Biochemist: The target is an SprT-like domain-containing protein from Holophagaceae.

Target sequence: MSRCAGLFVIEKDRRGIWRPEIRLSTPLLRRRDWPWPVQVCGCNCRNPEDVVRRILEHELLHYKLWKDGVDWGHTDRFRDLAWAAFSHQSITHGIGTEA

Starting nanobody: QLQLVESGGGLVQAGGSLRLSCTASGFTYYMGWFRQGPGKEREFVASINVGDGSTYYADSVKGRFTISRDNAKNTLYLQMNSLKSEDTAVYYCAAVNGYPSGYIDDSTMFSYWGKGTRVTVSS

Here is the predicted structure of the unmutated complex.
């Protein structure tokens, strides 16, 4: 089971307006002892920038689906879009666990 | 604003059991329990993905505590068995509206917090 490194969040602000956010786990993203290459979202990453990019791609898919007004969880639609848009082979980040 | 209300805390003898409840005022996507012992920082206990039911536990409570949820009642539970004095703490319910890829054990990822319920384990 992998540790969550990024999260798309919907919160209500003080005015009652729904606000989308993307939160990133700073301790995981500052990690310097990576056993390169690592897989993130089923994609090979060779540097920290690749890791951040794949996480952001994943979270932006949640945003896209939310904005479109459809189920924005890890549905079959999410999986199909992740593959079509970014060639993601997995809906898990895969960070912080053995590979 | 989503509100979380914990209940079920109390005094219990070591080796005993206690069940905590947390009622949410609306639907949430991911929930967890944290605790803060006397003079300690708040620490992760357990979390649950409301959508797929997957759970994650701190090592110190694995095999003794069980997190669960009644989706119809918007109620989160923590069943605590084989209690030890080191389990003495204020227990907090937490929630966030997101679909994580994996587990969340980081308190800074949570948006909503209850006021806590006190658990005291005596010898």

Structural biologist: All structures and binding effects discussed here are predicted rather than measured.

Biochemist: What happens when binder Gly102 goes to His?

Structural biologist: It is a poorer predicted binder. Glycine only grazes target Ser2, whereas histidine rests against it and hydrogen-bonds to its backbone. However, binder Tyr103 loses its backbone bond to Ser2, so the added bulk may disturb the loop.

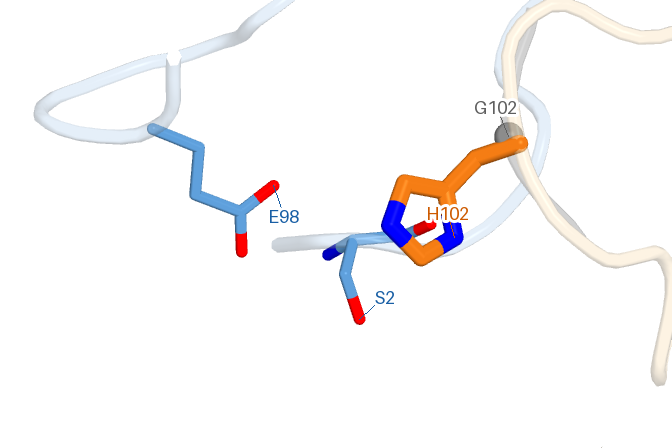
Gly102 to His near target Ser2 and Glu98, with the old residue gray, the new orange and the target blue. Dashes in these pictures mark polar contacts in a single prediction; some don't hold up in repeat predictions, and the text doesn't count them.

Biochemist: And binder Tyr103 to Met?

Structural biologist: Predicted binding is about the same, so the parent stays. Methionine gives up packing against target Ser2 and Arg3 but keeps Met1 and the backbone hydrogen bonds to Ser2 and Cys4, which may matter more than the ring.

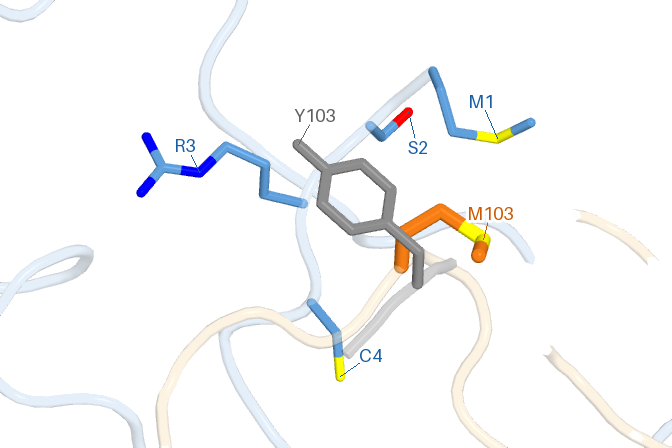
Tyr103 to Met beside target Met1, Ser2, Arg3 and Cys4.

Biochemist: What about Ser101 to Lys, Gly102 to Glu and Asp105 to Asn?

Structural biologist: That makes a far poorer predicted binder, with no reliable placement on the target. In the parent, Ser101 hydrogen-bonds to the backbone of target Ile91 and His93, and Asp105 forms a salt bridge with target Arg3. Crowding and the lost charge pairing are both plausible causes.

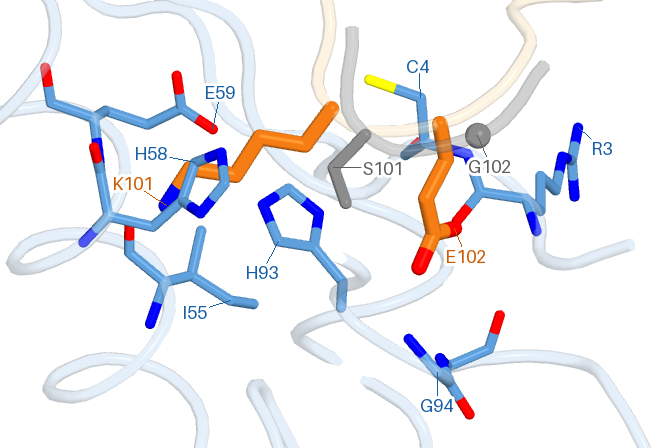
Ser101 to Lys and Gly102 to Glu, overlaid on the parent's pose near target Arg3, His58 and His93.

Biochemist: How do Tyr103 to Phe, Met109 to Leu and Phe110 to Tyr fare?

Structural biologist: They give a better predicted binder, which becomes the parent. Phe103 keeps tyrosine's contacts, suggesting the hydroxyl is dispensable. Leu109 holds target Arg23 but releases Ser25, which binder Asp106 now touches. Position 110 still only brushes Arg23. These modest shifts don't single out a responsible substitution.

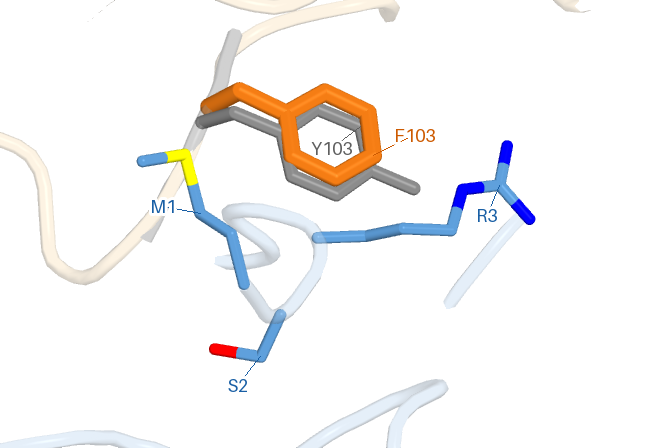
Tyr103 to Phe beside target Met1, Ser2 and Arg3.

Biochemist: Next, Ile104 to Phe with Ser107 to Asp?

Structural biologist: The result is a far poorer predicted binder. Phe104 reaches target Leu7 as well as Cys4, but binder Pro100 loses Cys4, perhaps displaced by the ring. Position 107 makes no lasting contact either way, though its new charge could also matter.

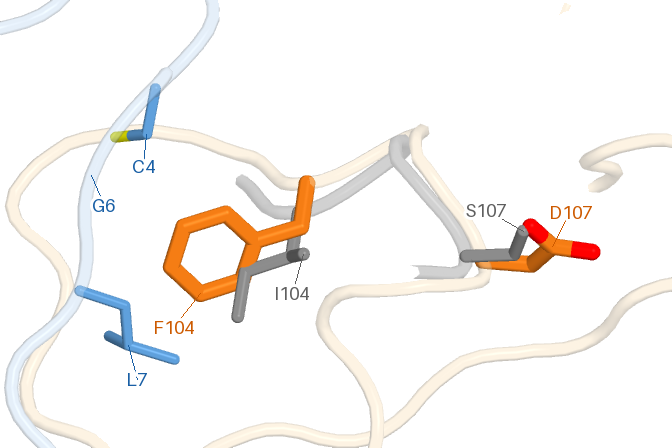
Ile104 to Phe and Ser107 to Asp, with target Cys4, Gly6 and Leu7.

Biochemist: What comes of Tyr99 to Val and Asp106 to Glu?

Structural biologist: A better predicted binder, and both carry forward. Valine stays against target Trp72 while giving up Gly73. Glutamate keeps aspartate's hydrogen bond to target Ser25, adds bonds to Thr26 and touches Pro27. Its longer reach may help, although this step doesn't separate the substitutions.

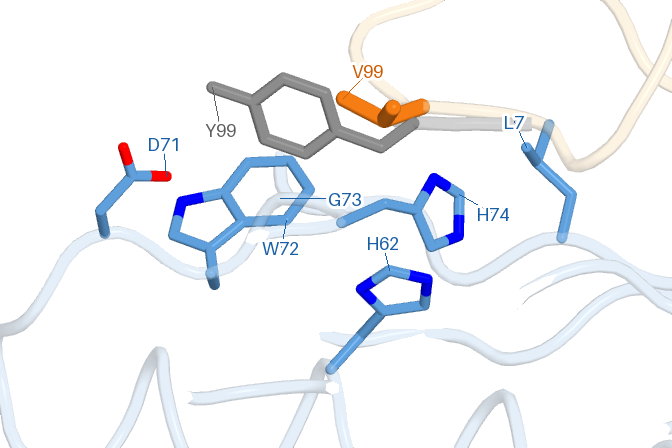
Tyr99 to Val near target His62, Trp72 and Gly73.

Biochemist: And binder Tyr29 to Arg?

Structural biologist: This is a better predicted binder and the new parent. Both side chains lie against target Trp72, but arginine's positive charge may interact favorably with the aromatic ring. Elsewhere, binder Tyr112 gains a hydrogen bond to the backbone of target Lys12.

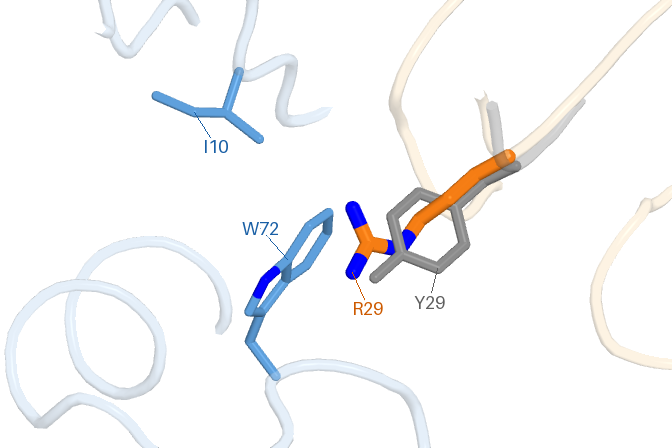
Tyr29 to Arg beside target Ile10 and Trp72.

Biochemist: What of Gly98 to Arg, Ser101 to Arg and Phe103 to Leu?

Structural biologist: The variant is a far poorer predicted binder, and its position is uncertain. The parent's Gly98 skims target Leu7, Phe8 and Trp72, while its Ser101 nestles against Thr92 and His93. Arginines probably overfill those spaces, though losing the ring at 103 may contribute.

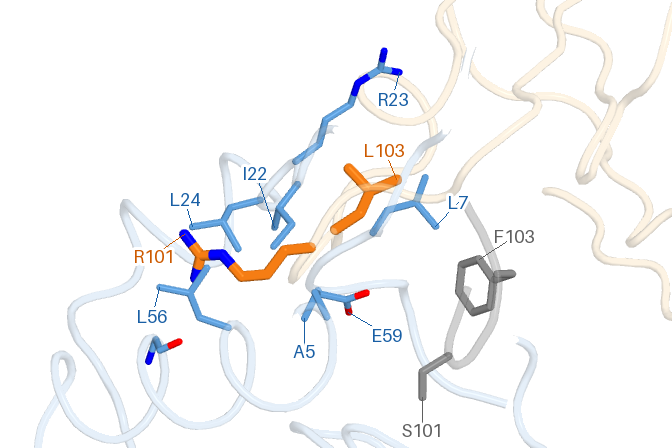
Ser101 to Arg and Phe103 to Leu, overlaid on the parent's pose near target Leu7, Arg23 and Glu59.

Biochemist: Then Asn97 to Leu, Ser101 to Tyr and Gly102 to Met?

Structural biologist: Again a far poorer predicted binder, without a dependable bound arrangement. Leucine cannot reproduce asparagine's side-chain hydrogen bond to the backbone of target Ile10, and the other substitutions enlarge small loop residues. Any of these could be responsible.

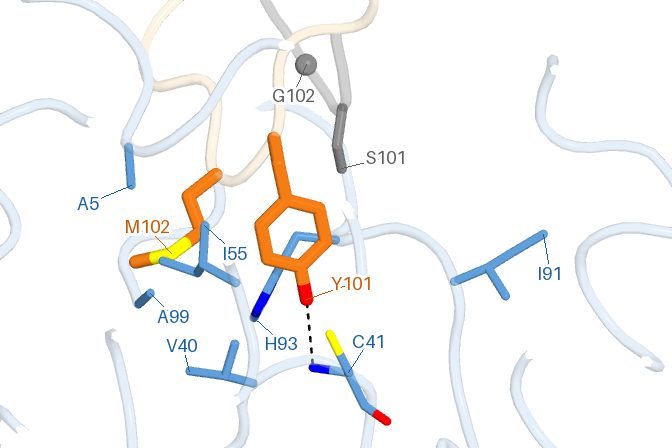
Ser101 to Tyr and Gly102 to Met, with target Ala5, Ile91 and His93.

Biochemist: How about Arg29 to Tyr, Gly102 to Asn and Phe103 to Tyr?

Structural biologist: Together they make a far poorer predicted binder. Tyr29 still meets target Trp72 but undoes an earlier gain. Asn102 bonds to the backbone of target Ser2 while binder residue 103 loses its own bond there. Histidine at 102 causes the same trade, suggesting that glycine preserves the backbone pairing.

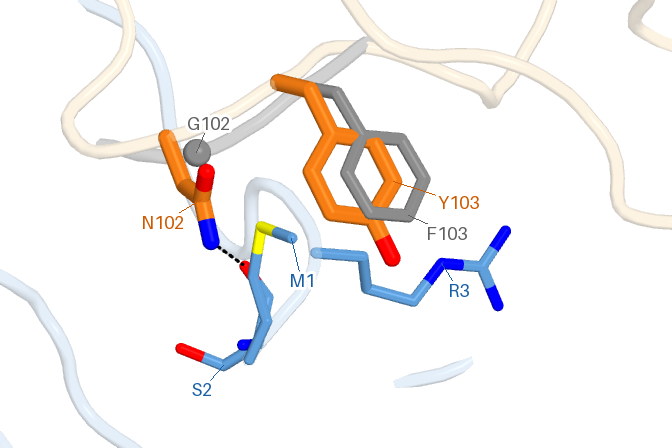
Phe103 to Tyr and Gly102 to Asn beside target Met1, Ser2 and Arg3.

Biochemist: And Arg29 to Ile, Ser54 to Leu and Asp105 to Leu?

Structural biologist: This step yields a far poorer predicted binder. Ile29 still touches target Trp72, and position 54 remains marginal to Met1. Leu105 lies against target Arg3 without the salt bridge. Binder Glu106 picks up that pairing, apparently without making up for the combined changes.

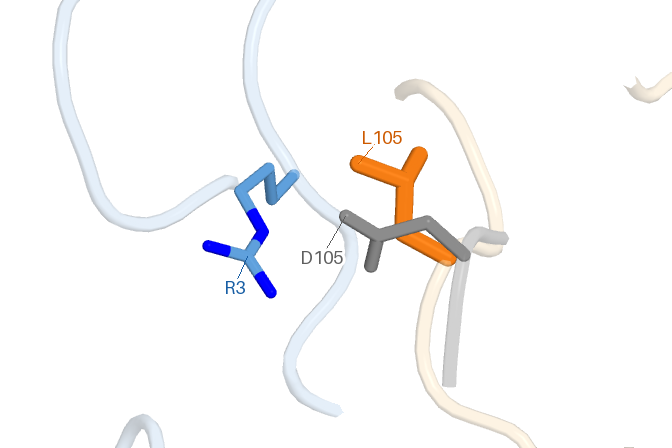
Asp105 to Leu beside target Arg3.

Biochemist: What does Gly98 to Trp do alone?

Structural biologist: It produces a far poorer predicted binder that cannot be placed with confidence. Glycine's light contact with target Leu7, Phe8 and Trp72 might look like spare room, but the loop probably passes too close to accommodate an indole, or needs glycine's flexibility.

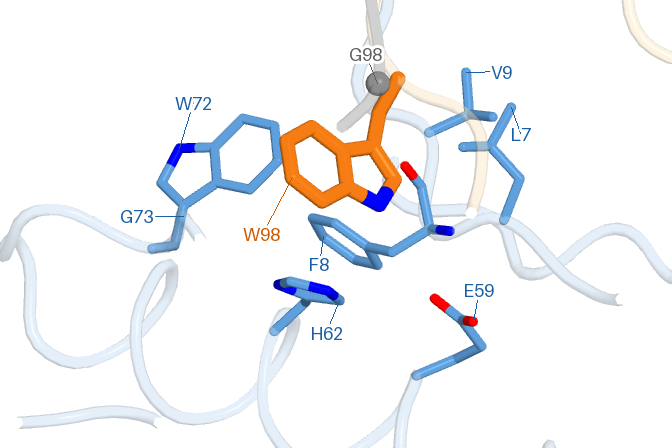
Gly98 to Trp, overlaid on the parent's pose near target Leu7, Phe8 and Trp72.

Biochemist: And Asn97 to Met?

Structural biologist: That is a poorer predicted binder. Methionine keeps the backbone pairing with target Ile10 and reaches Trp18, but loses the side-chain hydrogen bond to Ile10. Binder Tyr112 also loses its bond to target Lys12. This strand seems to prefer a polar partner over extra hydrophobic contact.

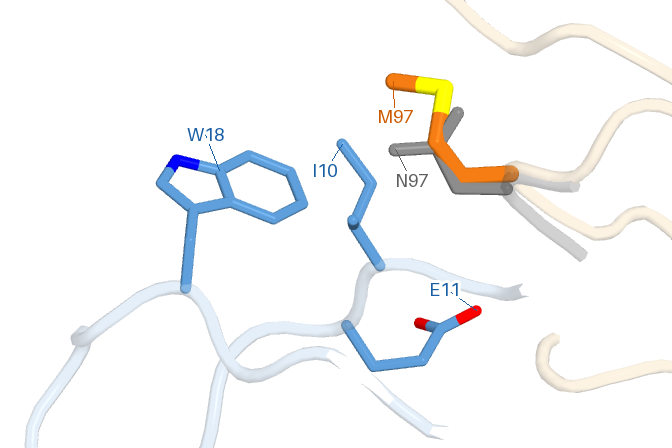
Asn97 to Met beside target Ile10, Glu11 and Trp18.

Biochemist: What about Phe103 to Tyr with Leu109 to Met?

Structural biologist: Predicted binding is essentially unchanged, and the parent stays. Tyrosine matches phenylalanine's contacts, while methionine adds target Leu7, Leu24 and Ser25 to its contact with Arg23. Touching more of the target brings no evident benefit here.

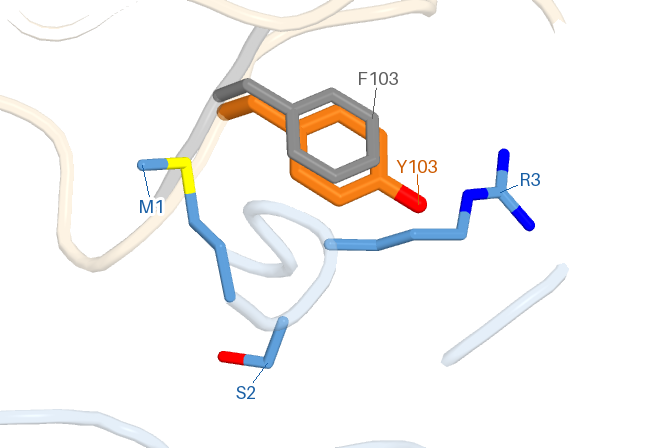
Phe103 to Tyr beside target Met1, Ser2 and Arg3.

Biochemist: How do Arg29 to Ile and Val96 to Tyr fare?

Structural biologist: They give a far poorer predicted binder that sits differently on the target. Position 96 trades hydrophobic contact with target Leu7 and Val9 for a hydrogen bond to Glu11, and position 29 loses Trp72. Tyrosine may be too large for valine's place, though its effect isn't isolated.

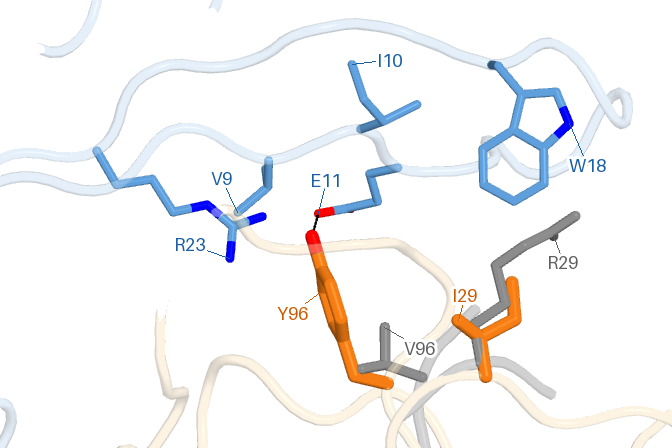
Val96 to Tyr and Arg29 to Ile near target Val9, Glu11 and Trp18, with the parent overlaid on the new pose.

Biochemist: And Ile104 to Gln, Leu109 to Trp and Ser111 to Trp?

Structural biologist: A far poorer predicted binder results, with no trustworthy bound structure. In the parent, Ile104 covers target Cys4 and Leu7, Leu109 rests against Arg23, and Ser111 hydrogen-bonds to Glu11 and Arg23. Glutamine probably suits the hydrophobic patch poorly, and the tryptophans may crowd the charged pair.

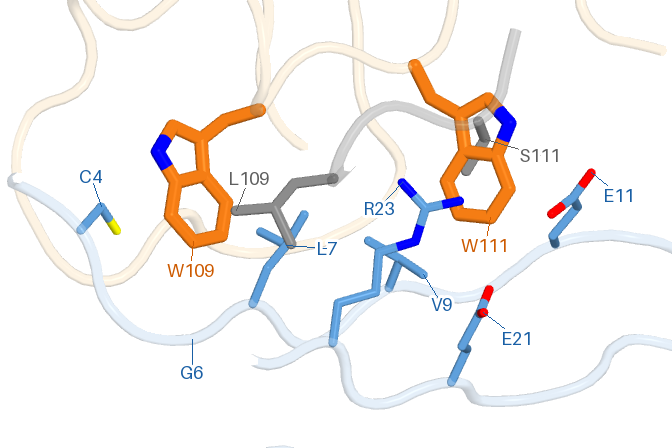
Ser111 to Trp and Leu109 to Trp, with target Leu7, Glu11 and Arg23.

Biochemist: Which design is best overall?

Structural biologist: The one combining Tyr29 to Arg, Tyr99 to Val, Tyr103 to Phe, Asp106 to Glu, Met109 to Leu and Phe110 to Tyr. It is a far better predicted binder than the start, with a confidently modelled interface.

Final sequence: QLQLVESGGGLVQAGGSLRLSCTASGFTRYMGWFRQGPGKEREFVASINVGDGSTYYADSVKGRFTISRDNAKNTLYLQMNSLKSEDTAVYYCAAVNGVPSGFIDESTLYSYWGKGTRVTVSS

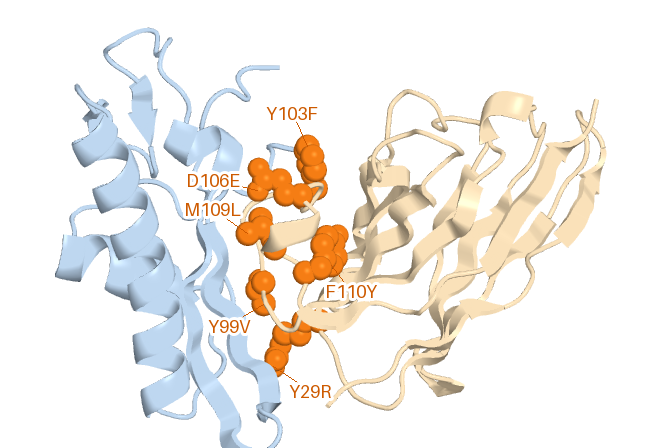
The final complex, with the target pale blue, the binder pale orange and the substituted side chains as orange spheres.

Biochemist: So what does this target want from a binder?

Structural biologist: The predictions favor a loop that pairs with the target's backbone, through binder Asn97 at target Ile10 and binder residue 103 at target Ser2 and Cys4. Position 103 tolerates Phe, Tyr or Met, and 109 appears to accept Leu or Met. Binder Val96, Pro100 and Ile104 supply compact hydrophobic cover for target Cys4, Leu7 and Val9.

Around that core, they favor binder Arg29 against target Trp72, the only gain traced to a single substitution. The best design also sets Asp105 against target Arg3, Glu106 by target Ser25, and Ser111 by target Glu11 and Arg23.

They argue for keeping binder Gly98 and Gly102, and against making Asn97 hydrophobic. Bulk at 96, 101, 104 or 111 and removing the charge at 105 also look unfavorable, though that evidence comes only from combined substitutions.